# Mutating a minibinder against a Parcubacteria response regulator

The starting design is a helical, highly charged minibinder of 89 residues, with no well-defined position on its target, a response regulator from the Parcubacteria group. Every structure and outcome here comes from computation, and nothing was tested at the bench.

Target sequence: MTGEQQQQKILLIEDDKFMTDLIAMRFKKDGLGLDWAENAEIGLAKIKKEKPALILLDIILPGMTGFEFLKKIRADNETASIPVIILSNLGQKVEIEQGMKLGAKDYFIKATHDLSEIMQKINQTLKEETKD

Starting binder: DRERERESEREELRRRYERAPGRSRDGAIFRRFFSILRWAFEFFDGDDADEEDLKYLIKIVRILIQRFRKGRHSDDSDRRSRDRRRRRR

Backbone model:
Amino acid sequence: MTGEQQQQKILLIEDDKFMTDLIAMRFKKDGLGLDWAENAEIGLAKIKKEKPALILLDIILPGMTGFEFLKKIRADNETASIPVIILSNLGQKVEIEQGMKLGAKDYFIKATHDLSEIMQKINQTLKEETKD
Amino acid sequence: DRERERESEREELRRRYERAPGRSRDGAIFRRFFSILRWAFEFFDGDDADEEDLKYLIKIVRILIQRFRKGRHSDDSDRRSRDRRRRRR
Repeated sequence: MTGEQQQQKILLIEDDKFMTDLIAMRFKKDGLGLDWAENAEIGLAKIKKEKPALILLDIILPGMTGFEFLKKIRADNETASIPVIILSNLGQKVEIEQGMKLGAKDYFIKATHDLSEIMQKINQTLKEETKD
Repeated sequence: DRERERESEREELRRRYERAPGRSRDGAIFRRFFSILRWAFEFFDGDDADEEDLKYLIKIVRILIQRFRKGRHSDDSDRRSRDRRRRRR
């Protein structure tokens, strides 16, 4: 059955394999579906093929930056409404403000936020999207 | 041109990253190391990590500690090489 709706897919755009594996392990434990793209270009291709319920987006990426990616998806009507949570080691006020201005739902700093906090926000965001 | 605009944005973002405190290559490695280590330890605290996950987490932690030691002691980062050179007659 290809149309099963029990598990919404979240797209992680992250170039660090270790970070990706840690997040995937937590998603497995919490029963959430995760797809992975090692760069923004692959992320765009995956979104075009199957629209995710939410995107976890790193800012420092090889090639296209996370801010550039966010601008691009917000400019396309088919992807403009996908919630984006930024998950980055950049945590200065100017970067946070830029991410929020570009339409990110929230901004988490990997070094200071627990994975549990991020999972809570993901679940909250998914709940809000189904409500309207 | 879209290519030129993207290149300009990447260059500007790179400059901001390089100028920020702790944003050098070594600072980025430190922040990445700390993030991974903290999140890995969340699994060690939990009851429900399986053996495969624990083995993989230990492997990651070992690799990251090795990289961190090299990054913190740059003048001593090649300790094995220095030990080889200090071998006496």

Each step mutates the binder and compares it with the reference, the best design so far.

## R32→V and L57→K

R32→V removes a charge from helix 2 and L57→K adds one to helix 3, at sites with no established contacts. Would this variant be a stronger or a weaker candidate?

Weaker, the prediction suggests. It also fails to settle on the target, so contacts offer no explanation.

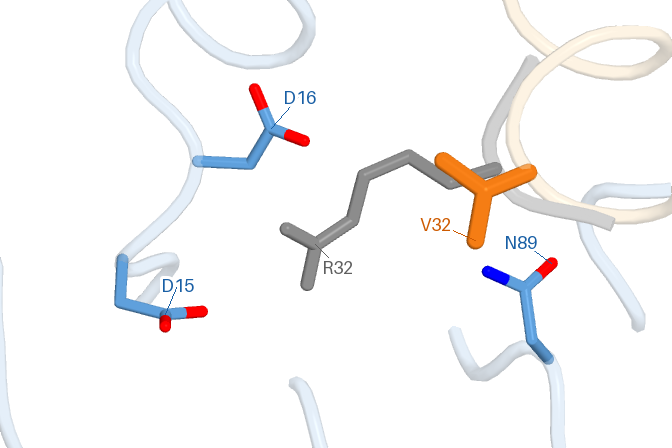
R32→V near target D15, D16 and N89, with the old side chain gray, the new one orange and target residues blue. Each close-up shows one of several predicted models, with close polar atoms joined by dashes; the description keeps to bonds found in a majority of the models.

## R10→T and A40→D

R10 in helix 1 and A40 in helix 2 have no known partners. Do R10→T and A40→D improve binding?

No, predicted binding is worse. The binder becomes more acidic and remains unplaced, leaving the cause unclear.

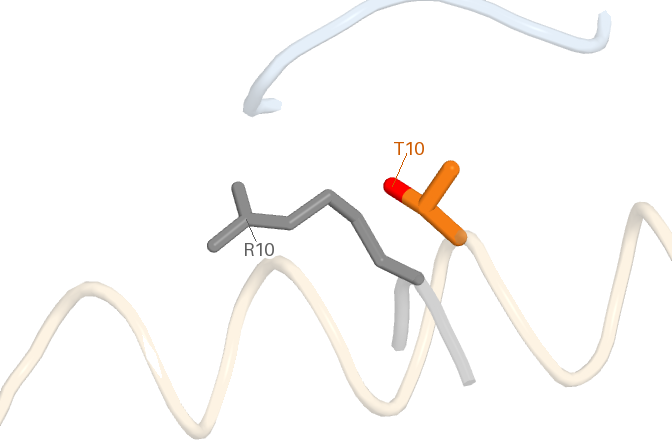
R10→T, with no target residue close enough to draw.

## R6→Y and R32→L

Suppose R6→Y in helix 1 and R32→L in helix 2 replaced arginines that have no defined contacts. Would the binder become poorer?

Yes, poorer in the model. The added hydrophobic surface brings no reliable docking.

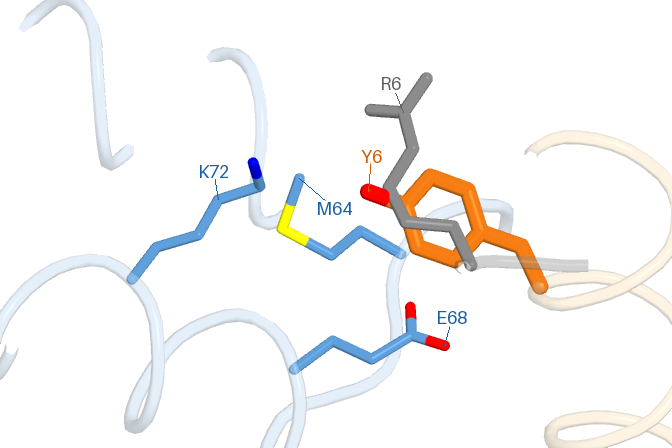
R6→Y near target M64, E68 and K72.

## F34→Y and D48→E

F34→Y adds a hydroxyl in helix 2, and D48→E lengthens a loop acid; neither site has an assigned partner. Would this variant beat the reference?

Probably not; they are predicted to be about even. Both mutations are conservative, and the placement stays uncertain.

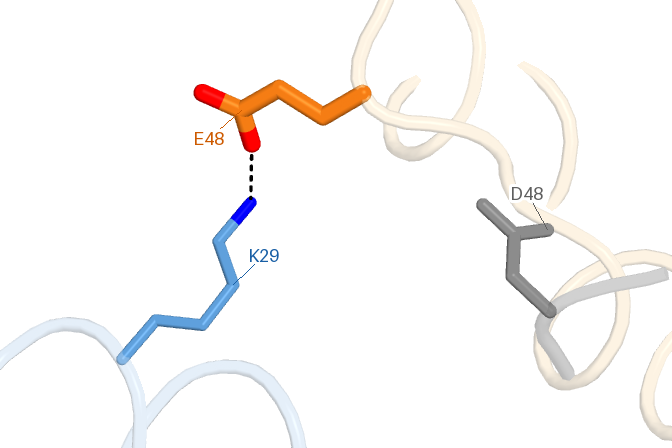
D48→E near target K29.

## R23→L and R38→M

Loop residue R23 and helix 2 residue R38 have no dependable contacts. Do the uncharged replacements R23→L and R38→M weaken the binder?

No, computed binding is essentially unchanged. No clear interface emerges, and the starting design remains the reference.

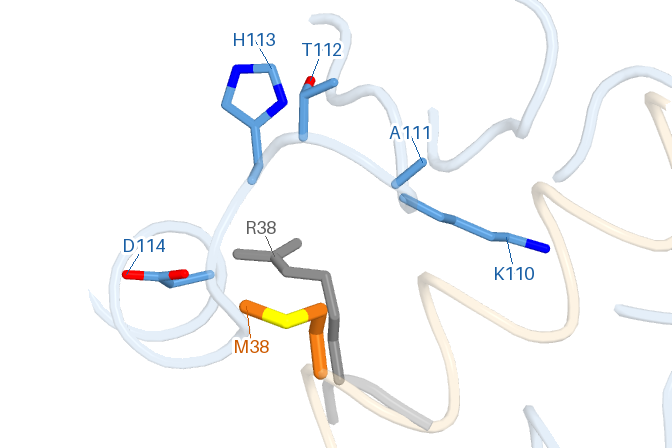
R38→M beside target K110 through D114.

## R38→K and W39→F

R38→K keeps a positive charge and W39→F shrinks an aromatic ring, at helix 2 neighbors with no settled partners. Would you regret ordering this pair?

No, it improves predicted binding and becomes the reference. The binder now docks. K38 hydrogen-bonds to the backbone of target K110 and H113, rests against A111 and T112, and forms a salt bridge with D114. F39 lies against target M19 and L115. A compact ring on hydrophobic surface, beside an amine that satisfies backbone carbonyls, plausibly makes an anchor, though neither mutation can take sole credit.

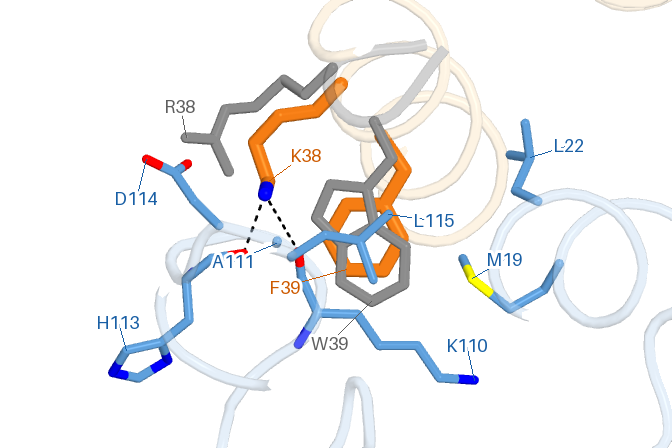
W39→F and R38→K among target M19, L22, K110, H113, D114 and L115.

## R31→L and L64→A

In helix 2, R31 leans on target N89; in helix 3, L64 touches target F18. Do R31→L and L64→A make a stronger or a weaker candidate?

Stronger, by prediction, and both are kept. L31 still meets target N89 and adds a backbone hydrogen bond to it, while A64 makes no lasting contact. Salt bridges appear from binder E42 to target R26 and from binder R67 to target D16. Binder L13 leaves target I60 and L90, and binder I36 leaves target F18. The smaller side chains may allow a seating that pairs charges better.

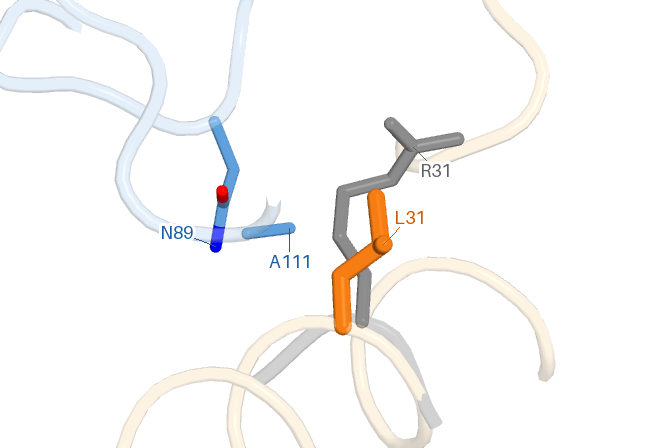
R31→L beside target N89 and A111.

## R23→V and I36→K

Loop residue R23 has no persistent partner, while I36 in helix 2 contacts target L22. Do R23→V and I36→K help binding?

No, the model expects worse binding. V23 grazes target Q92, and K36 stretches along target F18, M19 and L22 to pair with D16. The binder shifts: its R32 pairs with target D15 and its Y56 meets target F18, but its F34 loses target A111. A charge on this hydrophobic patch may cost more than the new salt bridges repay.

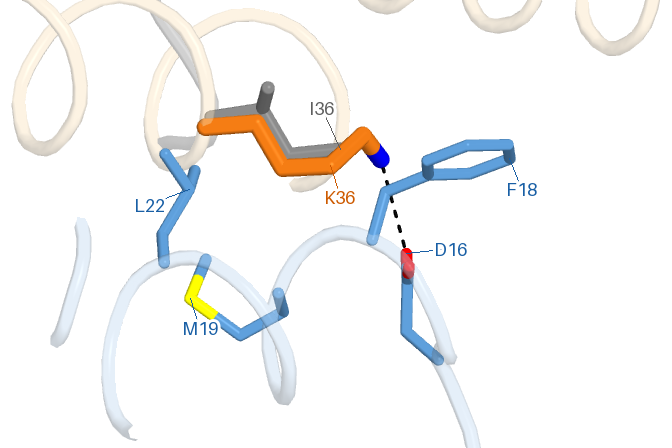
I36→K among target D16, F18, M19 and L22.

## K38→F and F39→E

In helix 2, K38 hydrogen-bonds to the backbone of target K110 and H113, and F39 touches target M19, K110 and L115. With K38→F and F39→E, would the binder be poorer?

Yes, far poorer in the prediction, and it loses its defined placement. Phenylalanine's ring cannot donate those hydrogen bonds, and glutamate brings charge to a largely hydrophobic site. Either could be responsible.

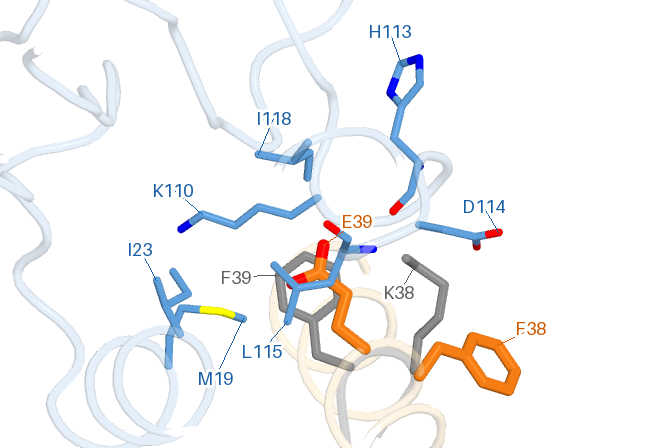
F39→E and K38→F, overlaid on the earlier pose, near target M19, K110, H113, D114 and L115.

## L31→A and E42→T

L31 contacts target N89. E42, also in helix 2, pairs with target R26 and hydrogen-bonds to the backbone of L115 and S116, despite lying near the acidic D114. Would L31→A with E42→T beat the reference?

Probably not; it is computed to fall far short, with no reliable docking left. Threonine lacks glutamate's reach and charge, which may be decisive, although trimming L31 could also contribute.

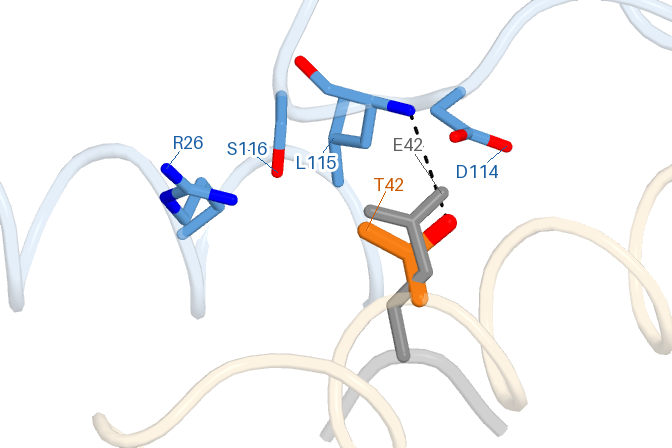
E42→T near target R26, D114, L115 and S116.

## A49→L and R79→A

Neither A49, in a loop, nor R79, in helix 4, stays in touch with the target. Do A49→L and R79→A weaken the binder?

No, it is predicted to be stronger, and this becomes the reference. The new residues also stay off the interface, though binder A40 now meets target L22. The benefit may be indirect, since the contacts explain little.

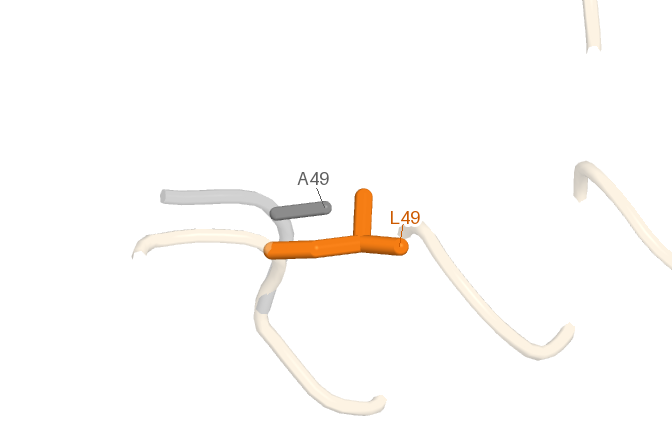
A49→L, with no target residue within drawing range.

## I36→V and R82→S

I36 in helix 2 rests on target L22, and R82 in helix 4 has no regular partner. Would you regret ordering I36→V with R82→S?

Probably; modelled binding gets worse. V36 touches target F18 and L22, S82 stays clear, and binder Y17 gains target L90. However, binder K38 loses its salt bridge to target D114. The shorter side chain may alter how helix 2 sits, though its effect is not isolated.

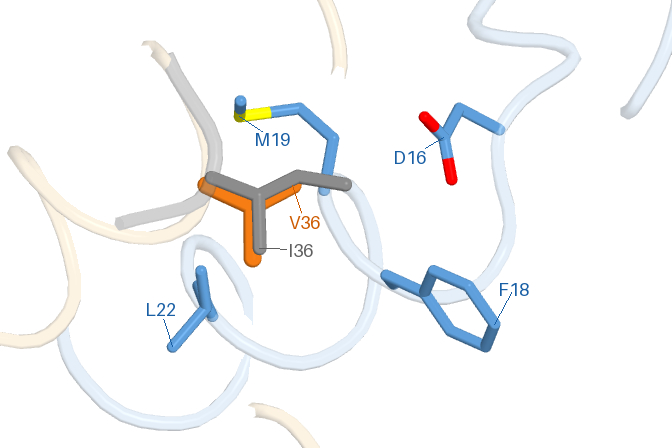
I36→V among target D16, F18, M19 and L22.

## R23→F and R32→K

Loop residue R23 now forms a salt bridge with target E95, and R32 in helix 2 forms one with target D16. Is the variant with R23→F and R32→K a stronger or a weaker candidate?

Weaker, according to the model. K32 preserves its bridge, while F23 trades its own for contact with target L90 and Q92. Binder S35 loses a hydrogen bond to the backbone of target A111, and binder A40 loses target L22. The new aromatic contact apparently fails to cover these losses.

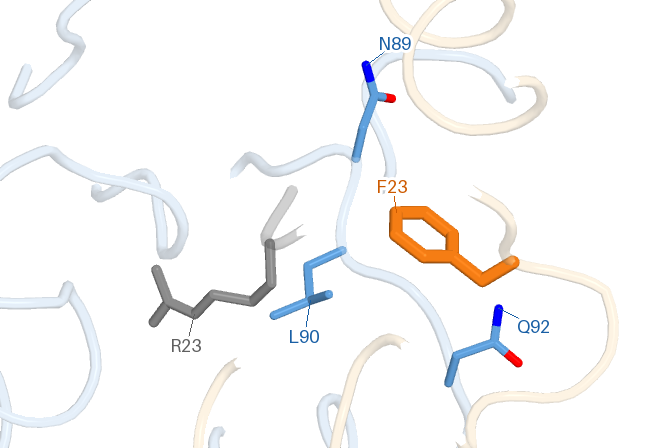
R23→F near target N89, L90 and Q92.

## L13→I and D76→V

L13 in helix 1 and D76 in a loop make no sustained contacts. Do L13→I and D76→V improve binding?

No, predicted binding stays about the same, and the reference stands. I13 reaches target F67 and Q98, while V76 remains free. Extra contact at this edge seems to add little.

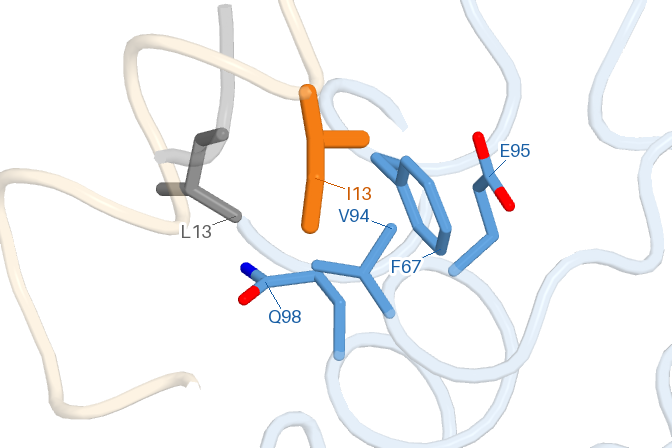
L13→I near target F67, V94, E95 and Q98.

## L13→N and I63→R

L13 in helix 1 lacks a steady partner, and I63 in helix 3 lies against target F18. Suppose L13→N and I63→R were present: would the binder be poorer?

No, it is expected to be better, and both mutations carry forward. N13 only brushes target T65, and R63 keeps the contact with target F18, as arginine's long, flat-tipped side chain can. Binder R16 gains a hydrogen bond to target Q98, binder Y17 meets target I60, and binder I36 regains target F18. The gain may come from these neighbors settling in.

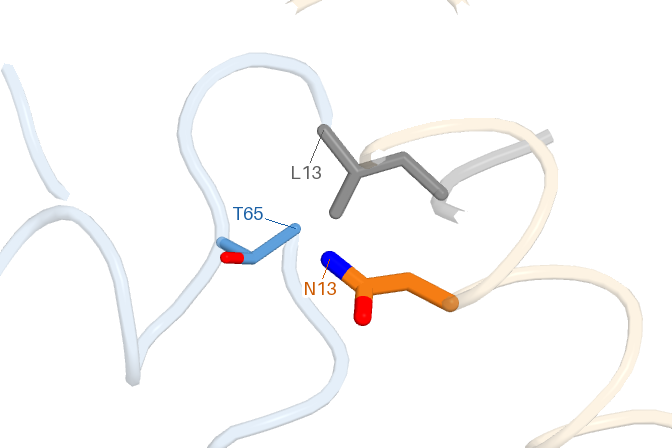
L13→N near target T65.

## I65→L and R67→F

In helix 3, I65 makes no lasting target contact, while R67 pairs with target D16 and touches F18. Would I65→L with R67→F beat the reference?

Probably not; the prediction has it falling short. L65 stays off the interface, and F67 of the binder keeps target F18 but cannot form the salt bridge. Binder R16 and Y17 also lose target Q98 and I60. Arginine likely suits position 67 because it serves both an acid and a ring.

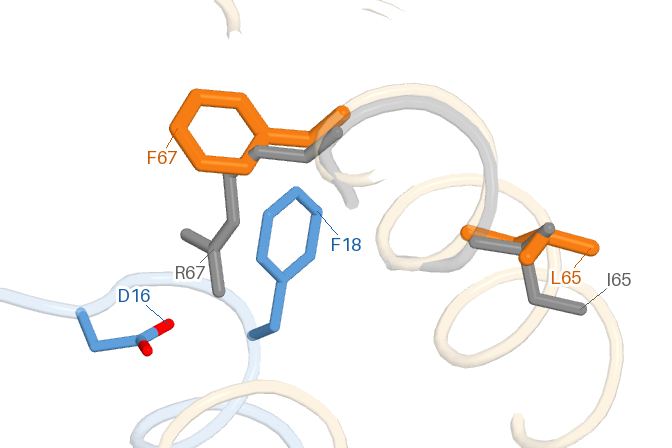
R67→F and I65→L, with target D16 and F18.

## F39→W and D48→N

F39 in helix 2 sits among target M19, L87, K110 and L115, and loop residue D48 makes a backbone hydrogen bond to target K29. Do F39→W and D48→N weaken the binder?

Yes, computed binding is weaker. W39 keeps those partners, adds target I23 and I118, and hydrogen-bonds to the backbone of H113. Yet N48 only skims target K29, and binder R16 loses target Q98. The larger ring may crowd its site, or the lost charge near the target's lysine may matter more.

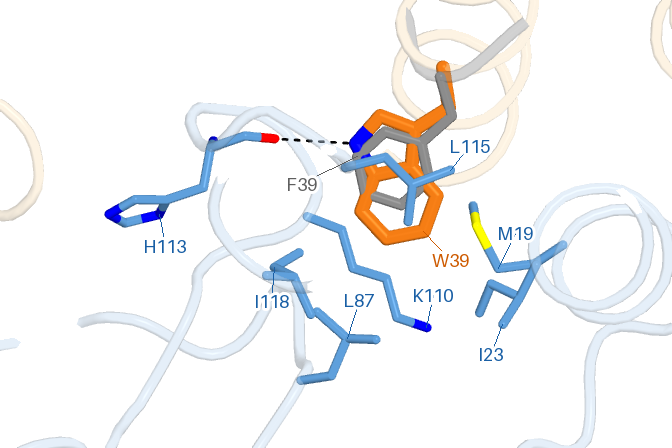
F39→W among target M19, I23, L87, K110, H113, L115 and I118.

## The resulting design

The best design carries L13→N, R31→L, R38→K, W39→F, A49→L, I63→R, L64→A and R79→A. Its predicted binding is far better than the start's, and its interface is modelled with confidence.

Final binder: DRERERESEREENRRRYERAPGRSRDGAIFLRFFSILKFAFEFFDGDDLDEEDLKYLIKIVRRAIQRFRKGRHSDDSDARSRDRRRRRR

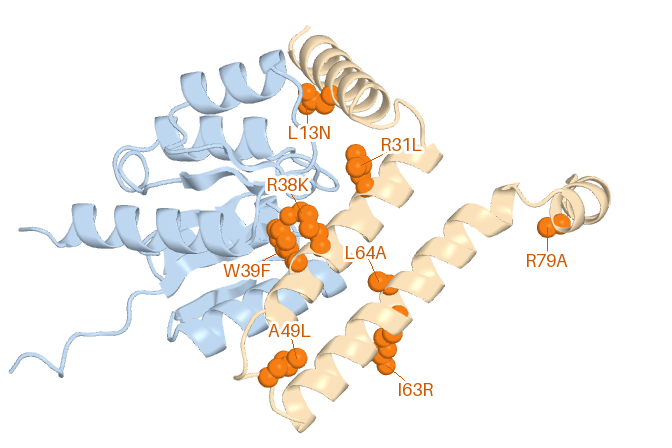
The final complex, with the target pale blue, the binder pale orange and the mutated side chains as orange spheres.

## What this target wants

The predictions favor a hydrophobic center carried by binder helix 2. Phenylalanine at 39 fits against target M19, L87 and L115, and isoleucine at 36 covers target F18, M19 and L22. Binder A40, F43, L57 and I60 extend this contact along the target helix running from F18 to K29.

Around that center, they favor polar side chains with reach. Lysine at 38 engages the target's K110–D114 loop, glutamate at 42 meets the backbone of target L115 and S116, and serine at 35 bonds to target N89 and A111. Arginines at 32 and 67 pair with target D16, arginine at 63 leans on target F18, and aspartates at 48 and 53 attend target K29.

The predictions argue against charge at 36 or 39, and against giving up K38, E42 or R67. Mutations always came in pairs, so these assignments are inferences. Added contacts alone are a poor guide: variants with K36, F23 or W39 all touch new target residues, yet are predicted to bind worse.